Client: The target is the LPS export ABC transporter periplasmic protein LptC from Rickettsiales.

Target sequence: MISMIVSVIVNYYNNILESENIFINEGKSTKLFKSKYETSITNPEFFFRDKNNREITFKAKSANKVNYLINLTSILGHIKLNQNTNFDFLADNAVLKMDTKKVFLNGNIKANNNDKFKILSNKILIDYDNYIISSDQAITINYHNMELKAFGFNFNNNNRMLKFTEGVKVKIK

Starting minibinder: MSKFDIEIYEEDGQLIIRIEEDGKRVIIRIDLDSDPPEVNVDAENASPSLLAIAKGLAQLVGQVYELKPETIEDLE

The two are predicted to dock like this:
């Protein structure tokens, strides 16, 4: 799922880049390595569905690409994992660094699953080269009468290990 | 609020939820390869509050794994 989101963004920009640049494989390959042009898109919208009917829809107010950086602002999205499990999510900003294969989500990050649970954070790092999602800042999870506050986490998708690196405070109402 | 160390991971077809507070721990093992999934709880000197938190966390994780609620209801 993480790689799907990044792939959708990259493919969207690659399609626009190909239509705006007349590509020359030998000389145009050199041109692509040296490209410095800036591309801005207002109100981009993305949709992806895999063979398991998992769906990702998201939009932003703006997307701006300069070199290997893609900046997205005012992100709103929906992820459908199956017929009974889906998430709405939002974030103020995302920076995709294509050269290091990292996504930085910043600002008022919220995810909500059918009002069953809510996830709040201010900073999330996605390393799609190593399949790691992490944060060194607070994350709050609300589920029924339980509020979980963690002060850092690391999720390794290779072994599906979630560790809260700086401890957790839990409140049961 | 109490501070806890929490790890959740998969190992050998099992979903493992580990919660620790001041040397007291609860380890919940859910055998995902069984139908219905089997649950084993290892609690060393766990307080009632630690067990309640462990059950709540297991229910949350069970929602993500789409487990039936009765799989987790009898953790105590």

Consultant: All the structures and outcomes here are computational predictions, with nothing measured.

Client: G56, in the binder's helix, only grazes the target's Y143 and M146. Is complex formation favoured or disfavoured by G56A?

Consultant: Favoured, in the prediction, so this variant becomes the running best. A56 rests against the target's M146. The added methyl probably fills a small gap, and alanine also suits a helix better than glycine does.

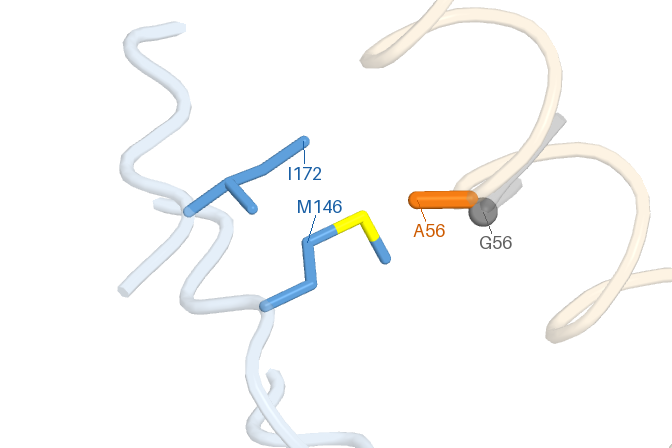
G56A near the target's M146 and I172, with the old side chain gray, the new one orange and target residues blue. The close-ups each come from a single predicted structure, whose polar contacts are dashed; a bond that most other predictions lack is treated as absent in the text.

Client: Y9, on the binder's first strand, lies against the target's M161. Does the Y9E variant lose affinity?

Consultant: Yes, predicted affinity is lost, and Y9 stays. E9 still reaches M161, but a charged group is probably a poorer partner for methionine than an aromatic ring. Elsewhere, binder E10 gains a backbone hydrogen bond to target R160, while binder M1 leaves target K169.

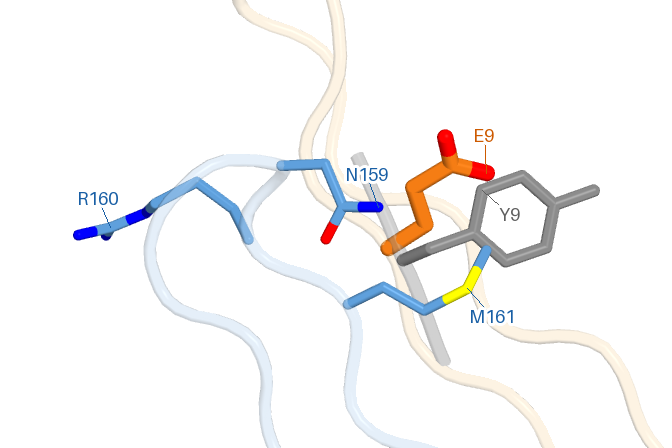
Y9E with the target's N159, R160 and M161.

Client: The binder's strand residue K3 touches target G167, and its helix residue Q63 touches target F117 and Y143. How does K3L+Q63E affect the thermodynamic favourability of binding?

Consultant: It goes up in the model, and both mutations join the running best. L3 contacts the target's G167 and V168. E63 forms a salt bridge with target K116 and hydrogen-bonds to Y143 while lying against it. Added nonpolar contact and charge pairing could each help, and this variant cannot separate them.

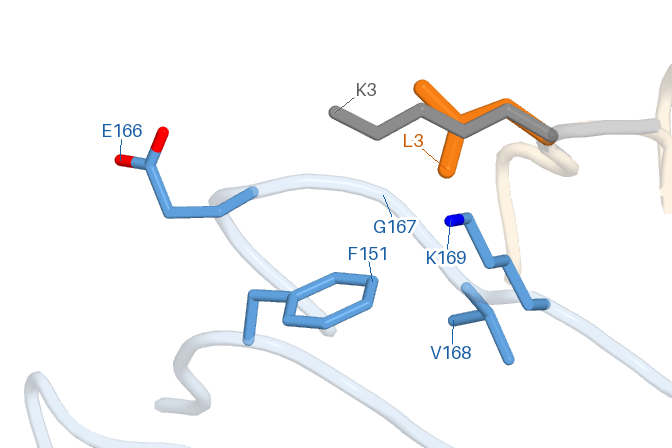
K3L with the target's F151, E166, G167, V168 and K169.

Client: Take that E63, with its links to target K116 and Y143. Would E63V compromise the binder's hold?

Consultant: Yes, the modelled hold weakens, so E63 is kept. Valine still touches Y143 but can make neither the salt bridge nor the hydrogen bond, which suggests those polar links matter. Binder E7 also loses its salt bridge to target K163, although binder Y65 gains contact with target R160.

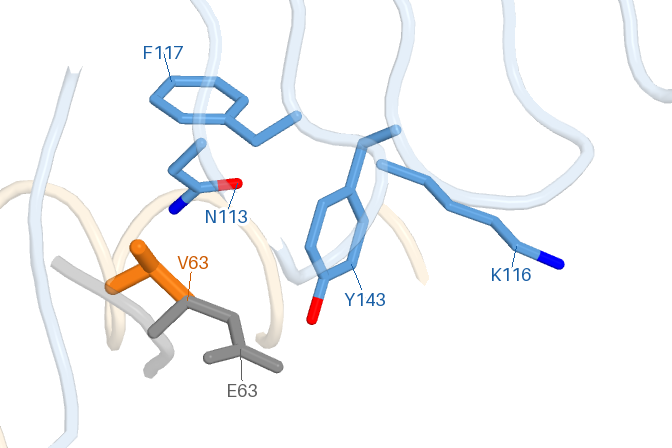
E63V with the target's N113, K116, F117 and Y143.

Client: Binder L3 touches target G167 and V168. Next to it, F4 pairs its backbone with V168 and lays its ring against V168 and V170. Does L3A+F4T make the binder stickier?

Consultant: No, it is predicted to be far less sticky, and the running best stands. The model cannot place this variant reliably, so there are no new contacts to describe. Shrinking both side chains may strip the nonpolar support from this end of the strand, but neither mutation can be blamed individually.

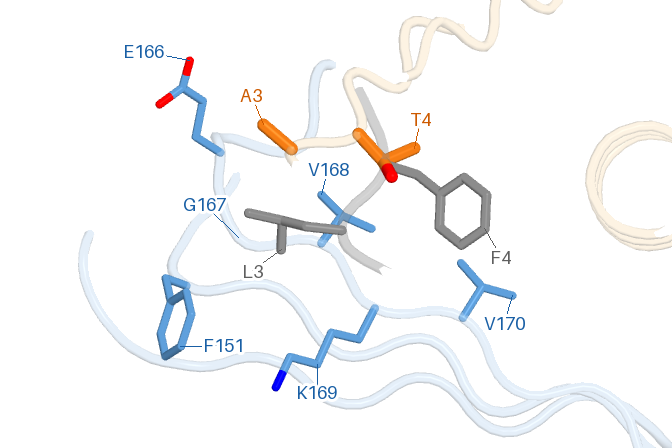
L3A+F4T with the target's F151, E166, G167, V168, K169 and V170.

Client: E10, further along the binder strand, lies against target R160 and forms a salt bridge with it. Is complex formation favoured or disfavoured by E10A?

Consultant: Strongly disfavoured, according to the prediction, so E10 remains. Alanine still touches R160, but the salt bridge is gone. With only one residue changed, that charge pair looks like an important anchor.

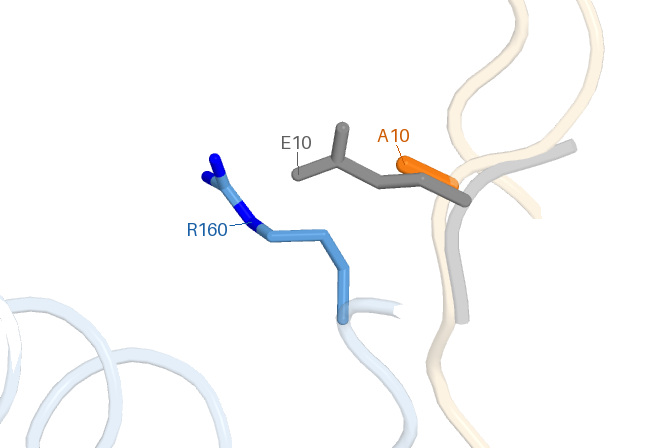
E10A with the target's R160.

Client: I6, in the same binder strand, makes a backbone hydrogen bond to target F164 and contacts F164 and V168. Does the I6F variant lose affinity?

Consultant: Yes, its computed affinity falls, and I6 is retained. F6 touches both residues and reaches target L148, and binder L57 now meets target M146. However, the backbone bond to F164 disappears, as does binder F4's contact with target V170. The ring may be too bulky to let the strand lie in place.

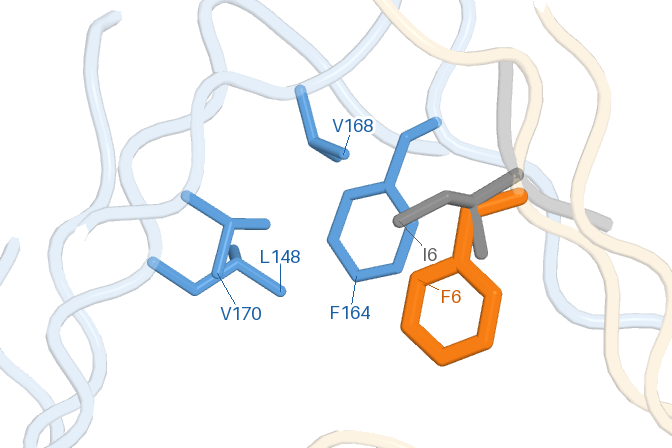
I6F with the target's L148, F164, V168 and V170.

Client: Binder L3 sits by target G167 and V168, and I53, in the binder helix, by target V170 and I172. What does L3F+I53L do to the favourability of binding?

Consultant: It is predicted to go down, and neither mutation is kept. F3 retains G167 and trades V168 for the target's F151 and K169, while L53 has the same partners as I53. These contacts don't explain the decline or show which mutation causes it.

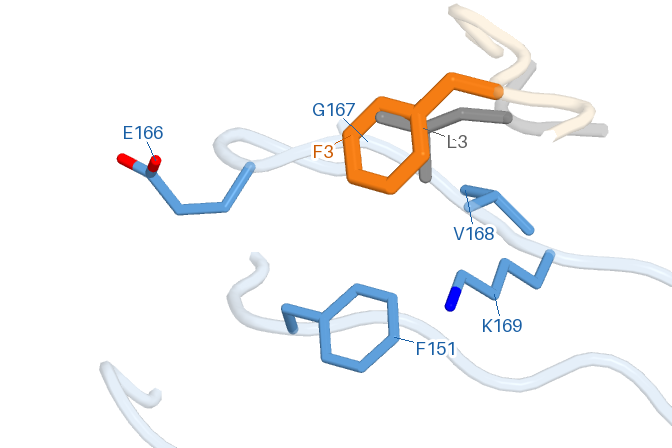
L3F with the target's F151, E166, G167, V168 and K169.

Client: Binder A56 touches target M146, and E66, in the loop after the binder helix, hydrogen-bonds to target N82. Would A56T+E66M compromise the hold?

Consultant: Yes, the prediction is a looser hold, so the running best is unchanged. T56 touches the target's Y143 as well as M146, while M66 loses the hydrogen bond and merely brushes target T85. The lost bond could be responsible, as could threonine's branched shape, which is less comfortable in a helix.

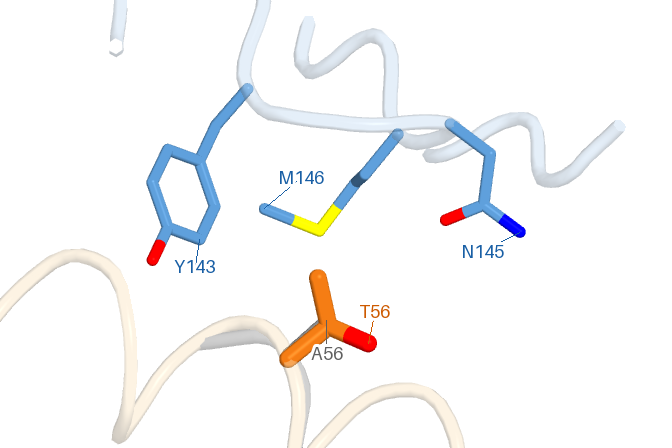
A56T with the target's Y143, N145 and M146.

Client: L60, in the binder helix, rests on the target's aromatic F117 and Y143. Does L60I make the binder stickier?

Consultant: No, less sticky in the model, and it is set aside. I60 touches the same rings and binder E66 gains contact with target N82, but binder E63 loses its hydrogen bond to Y143. Branching close to the backbone may alter how the helix sits on this patch.

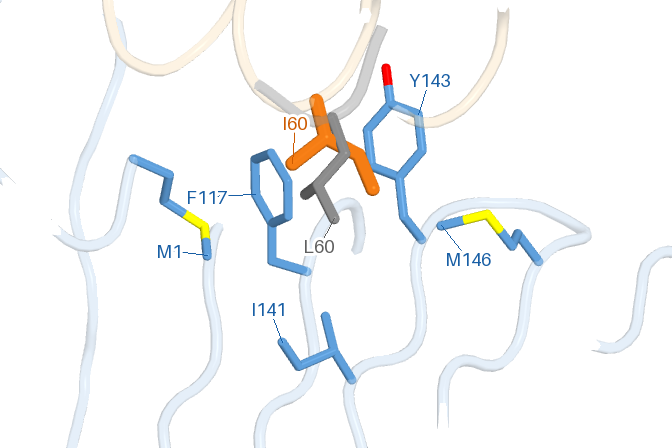
L60I with the target's M1, F117, I141, Y143 and M146.

Client: Binder L3 contacts target G167 and V168, while I8, on the same strand, meets target L162 with both its side chain and a backbone hydrogen bond. Is complex formation favoured or disfavoured by L3R+I8Q?

Consultant: The prediction disfavours it heavily, so L3 and I8 stay. R3 touches target K169 instead, bringing like charges together. Q8 keeps the backbone bond but loses the side-chain contact, and binder E7's salt bridge to target K163 breaks. Backbone pairing probably needs nonpolar support, though the two mutations' shares are unknown.

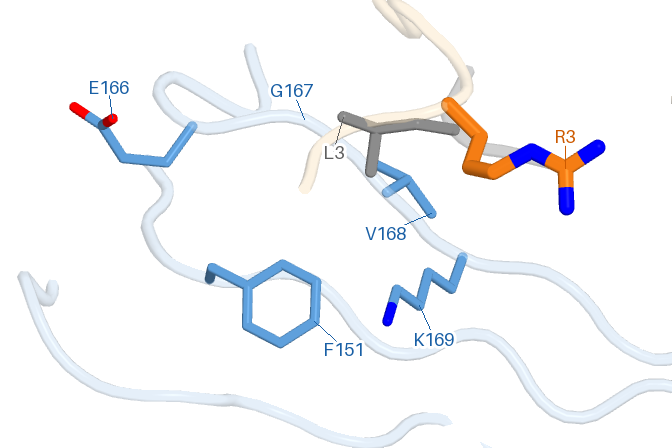
L3R with the target's F151, E166, G167, V168 and K169.

Client: Binder E63 has its salt bridge to target K116 and hydrogen bond to Y143, and binder E66 bonds to target N82. Does the E63N+E66A variant lose affinity?

Consultant: Yes, a large loss is predicted, and both glutamates are kept. N63 still touches and hydrogen-bonds to Y143 but has no charge to pair with K116, and A66 makes no lasting contact. This fits E63V in suggesting that the charge matters, although losing the N82 bond may also contribute.

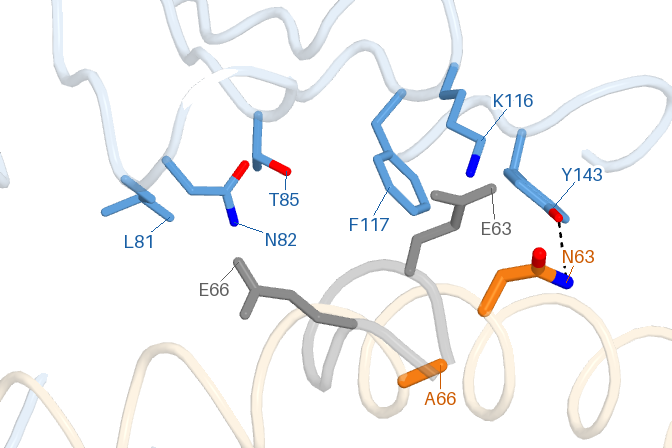
E63N+E66A with the target's L81, N82, T85, K116, F117 and Y143.

Client: How does E66K alone affect the favourability of binding, given the binder glutamate's hydrogen bond to target N82?

Consultant: Computed favourability goes down, so E66 stays. K66 finds no stable partner, and binder E63 loses its hydrogen bond to target Y143. Lysine cannot accept hydrogen bonds as glutamate does, and the methionine and alanine variants lose the N82 bond too, so this target loop seems to want an acceptor.

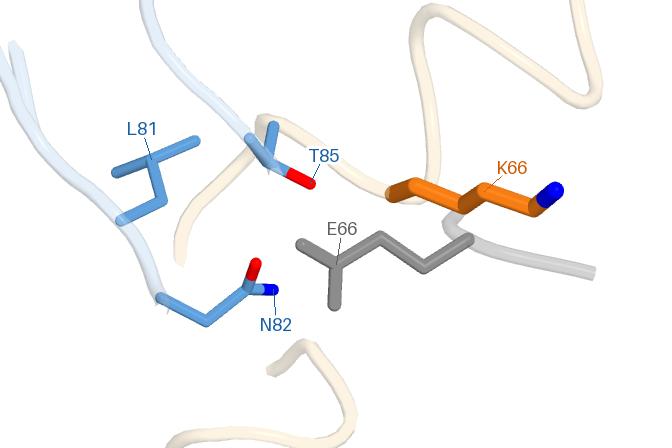
E66K with the target's L81, N82 and T85.

Client: Back to binder L60, against target F117 and Y143. Would L60M compromise the hold?

Consultant: Unlikely; the hold is predicted to tighten, and M60 enters the running best. It keeps both rings and extends to target M146. Binder E66 gains contact with target N82, while binder Q59 loses contact with Y143. A long, flexible, unbranched chain probably follows this surface better than leucine or isoleucine.

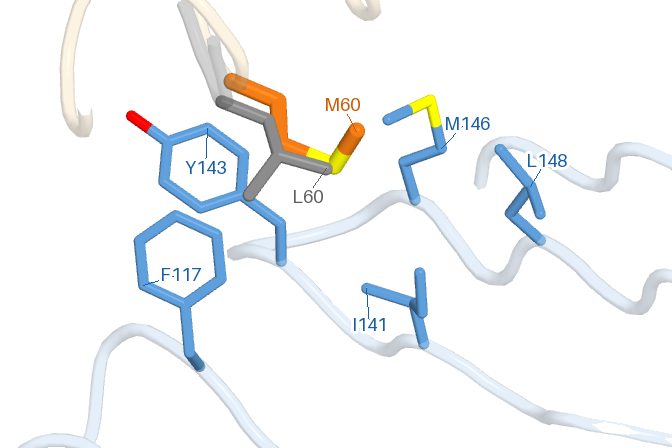
L60M with the target's F117, I141, Y143, M146 and L148.

Client: V64, near the end of the binder helix, touches target F117. Does V64L make the binder stickier?

Consultant: No, the model makes it less sticky, so the running best keeps V64. Leucine touches F117 and finds no new partner, and the contacts give no clear reason for the drop.

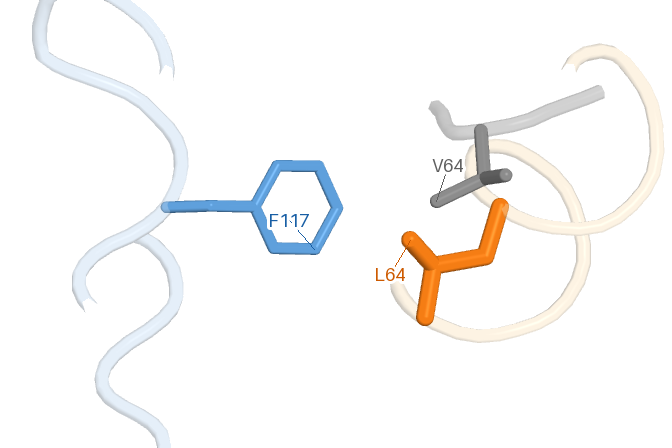
V64L with the target's F117.

Client: Binder V64 touches target F117, and its helix neighbour Y65 only skims target R160. Is complex formation favoured or disfavoured by V64L+Y65F?

Consultant: Favoured in the prediction, making this the running best. L64 now contacts the target's F87 and F155, and its backbone hydrogen-bonds to N82 and T85. F65 lies against target F155 and R160. Binder M60 reaches target L148, and binder E66 touches target Q83 and bonds to its backbone.

The binder strand gives up I6's backbone bond to target F164, E7's salt bridge to target K163 and Y9's contact with target M161. Since V64L alone fares worse, removing the tyrosine hydroxyl may let the helix end settle into a nonpolar site where leucine becomes useful. Y65F is not tried alone, so whether it needs L64 is unknown.

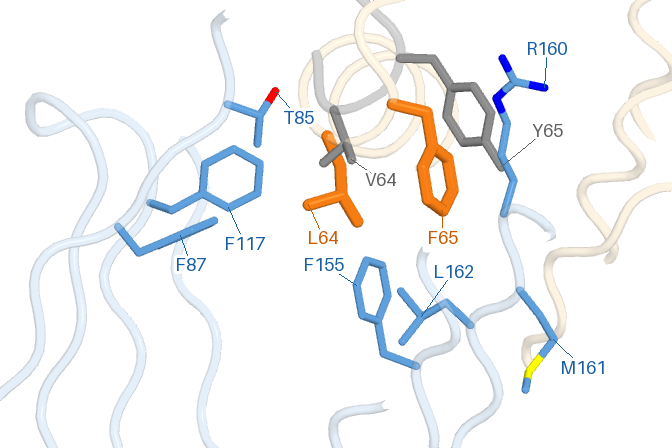
V64L+Y65F with the target's T85, F87, F117, F155, R160, M161 and L162.

Client: Which design is best overall?

Consultant: That last variant, carrying K3L+G56A+L60M+Q63E+V64L+Y65F. Its predicted binding is far better than the starting design's, and its interface is modelled with confidence.

Final sequence: MSLFDIEIYEEDGQLIIRIEEDGKRVIIRIDLDSDPPEVNVDAENASPSLLAIAKALAQMVGELFELKPETIEDLE

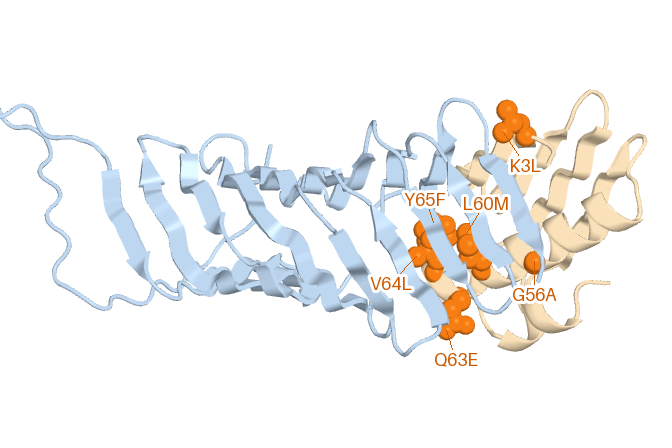
The final complex, with the target pale blue, the binder pale orange and side chains that differ from the start as orange spheres.

Client: What does this target want from a binder?

Consultant: The predictions favour a strand paired with the target's backbone at L162 and V168, supported by nonpolar side chains at binder positions 3, 4, 6 and 8, with isoleucine preferred to phenylalanine at 6. On the binder helix, they favour a small alanine at 56 and a flexible methionine at 60, facing the target patch around F117, Y143 and M146. Leucine at 64 with phenylalanine at 65 suits the target's F87 and F155.

Around that core, they favour binder glutamates: E10 for target R160, E63 for target K116, and E66 for hydrogen bonds to the target loop from N82 to T85. They argue against removing those carboxylates, putting glutamate at 9 or isoleucine at 60, or using leucine at 64 while 65 remains tyrosine. Shrinking the strand's nonpolar residues or making them polar also looks costly, though that evidence comes from paired mutations.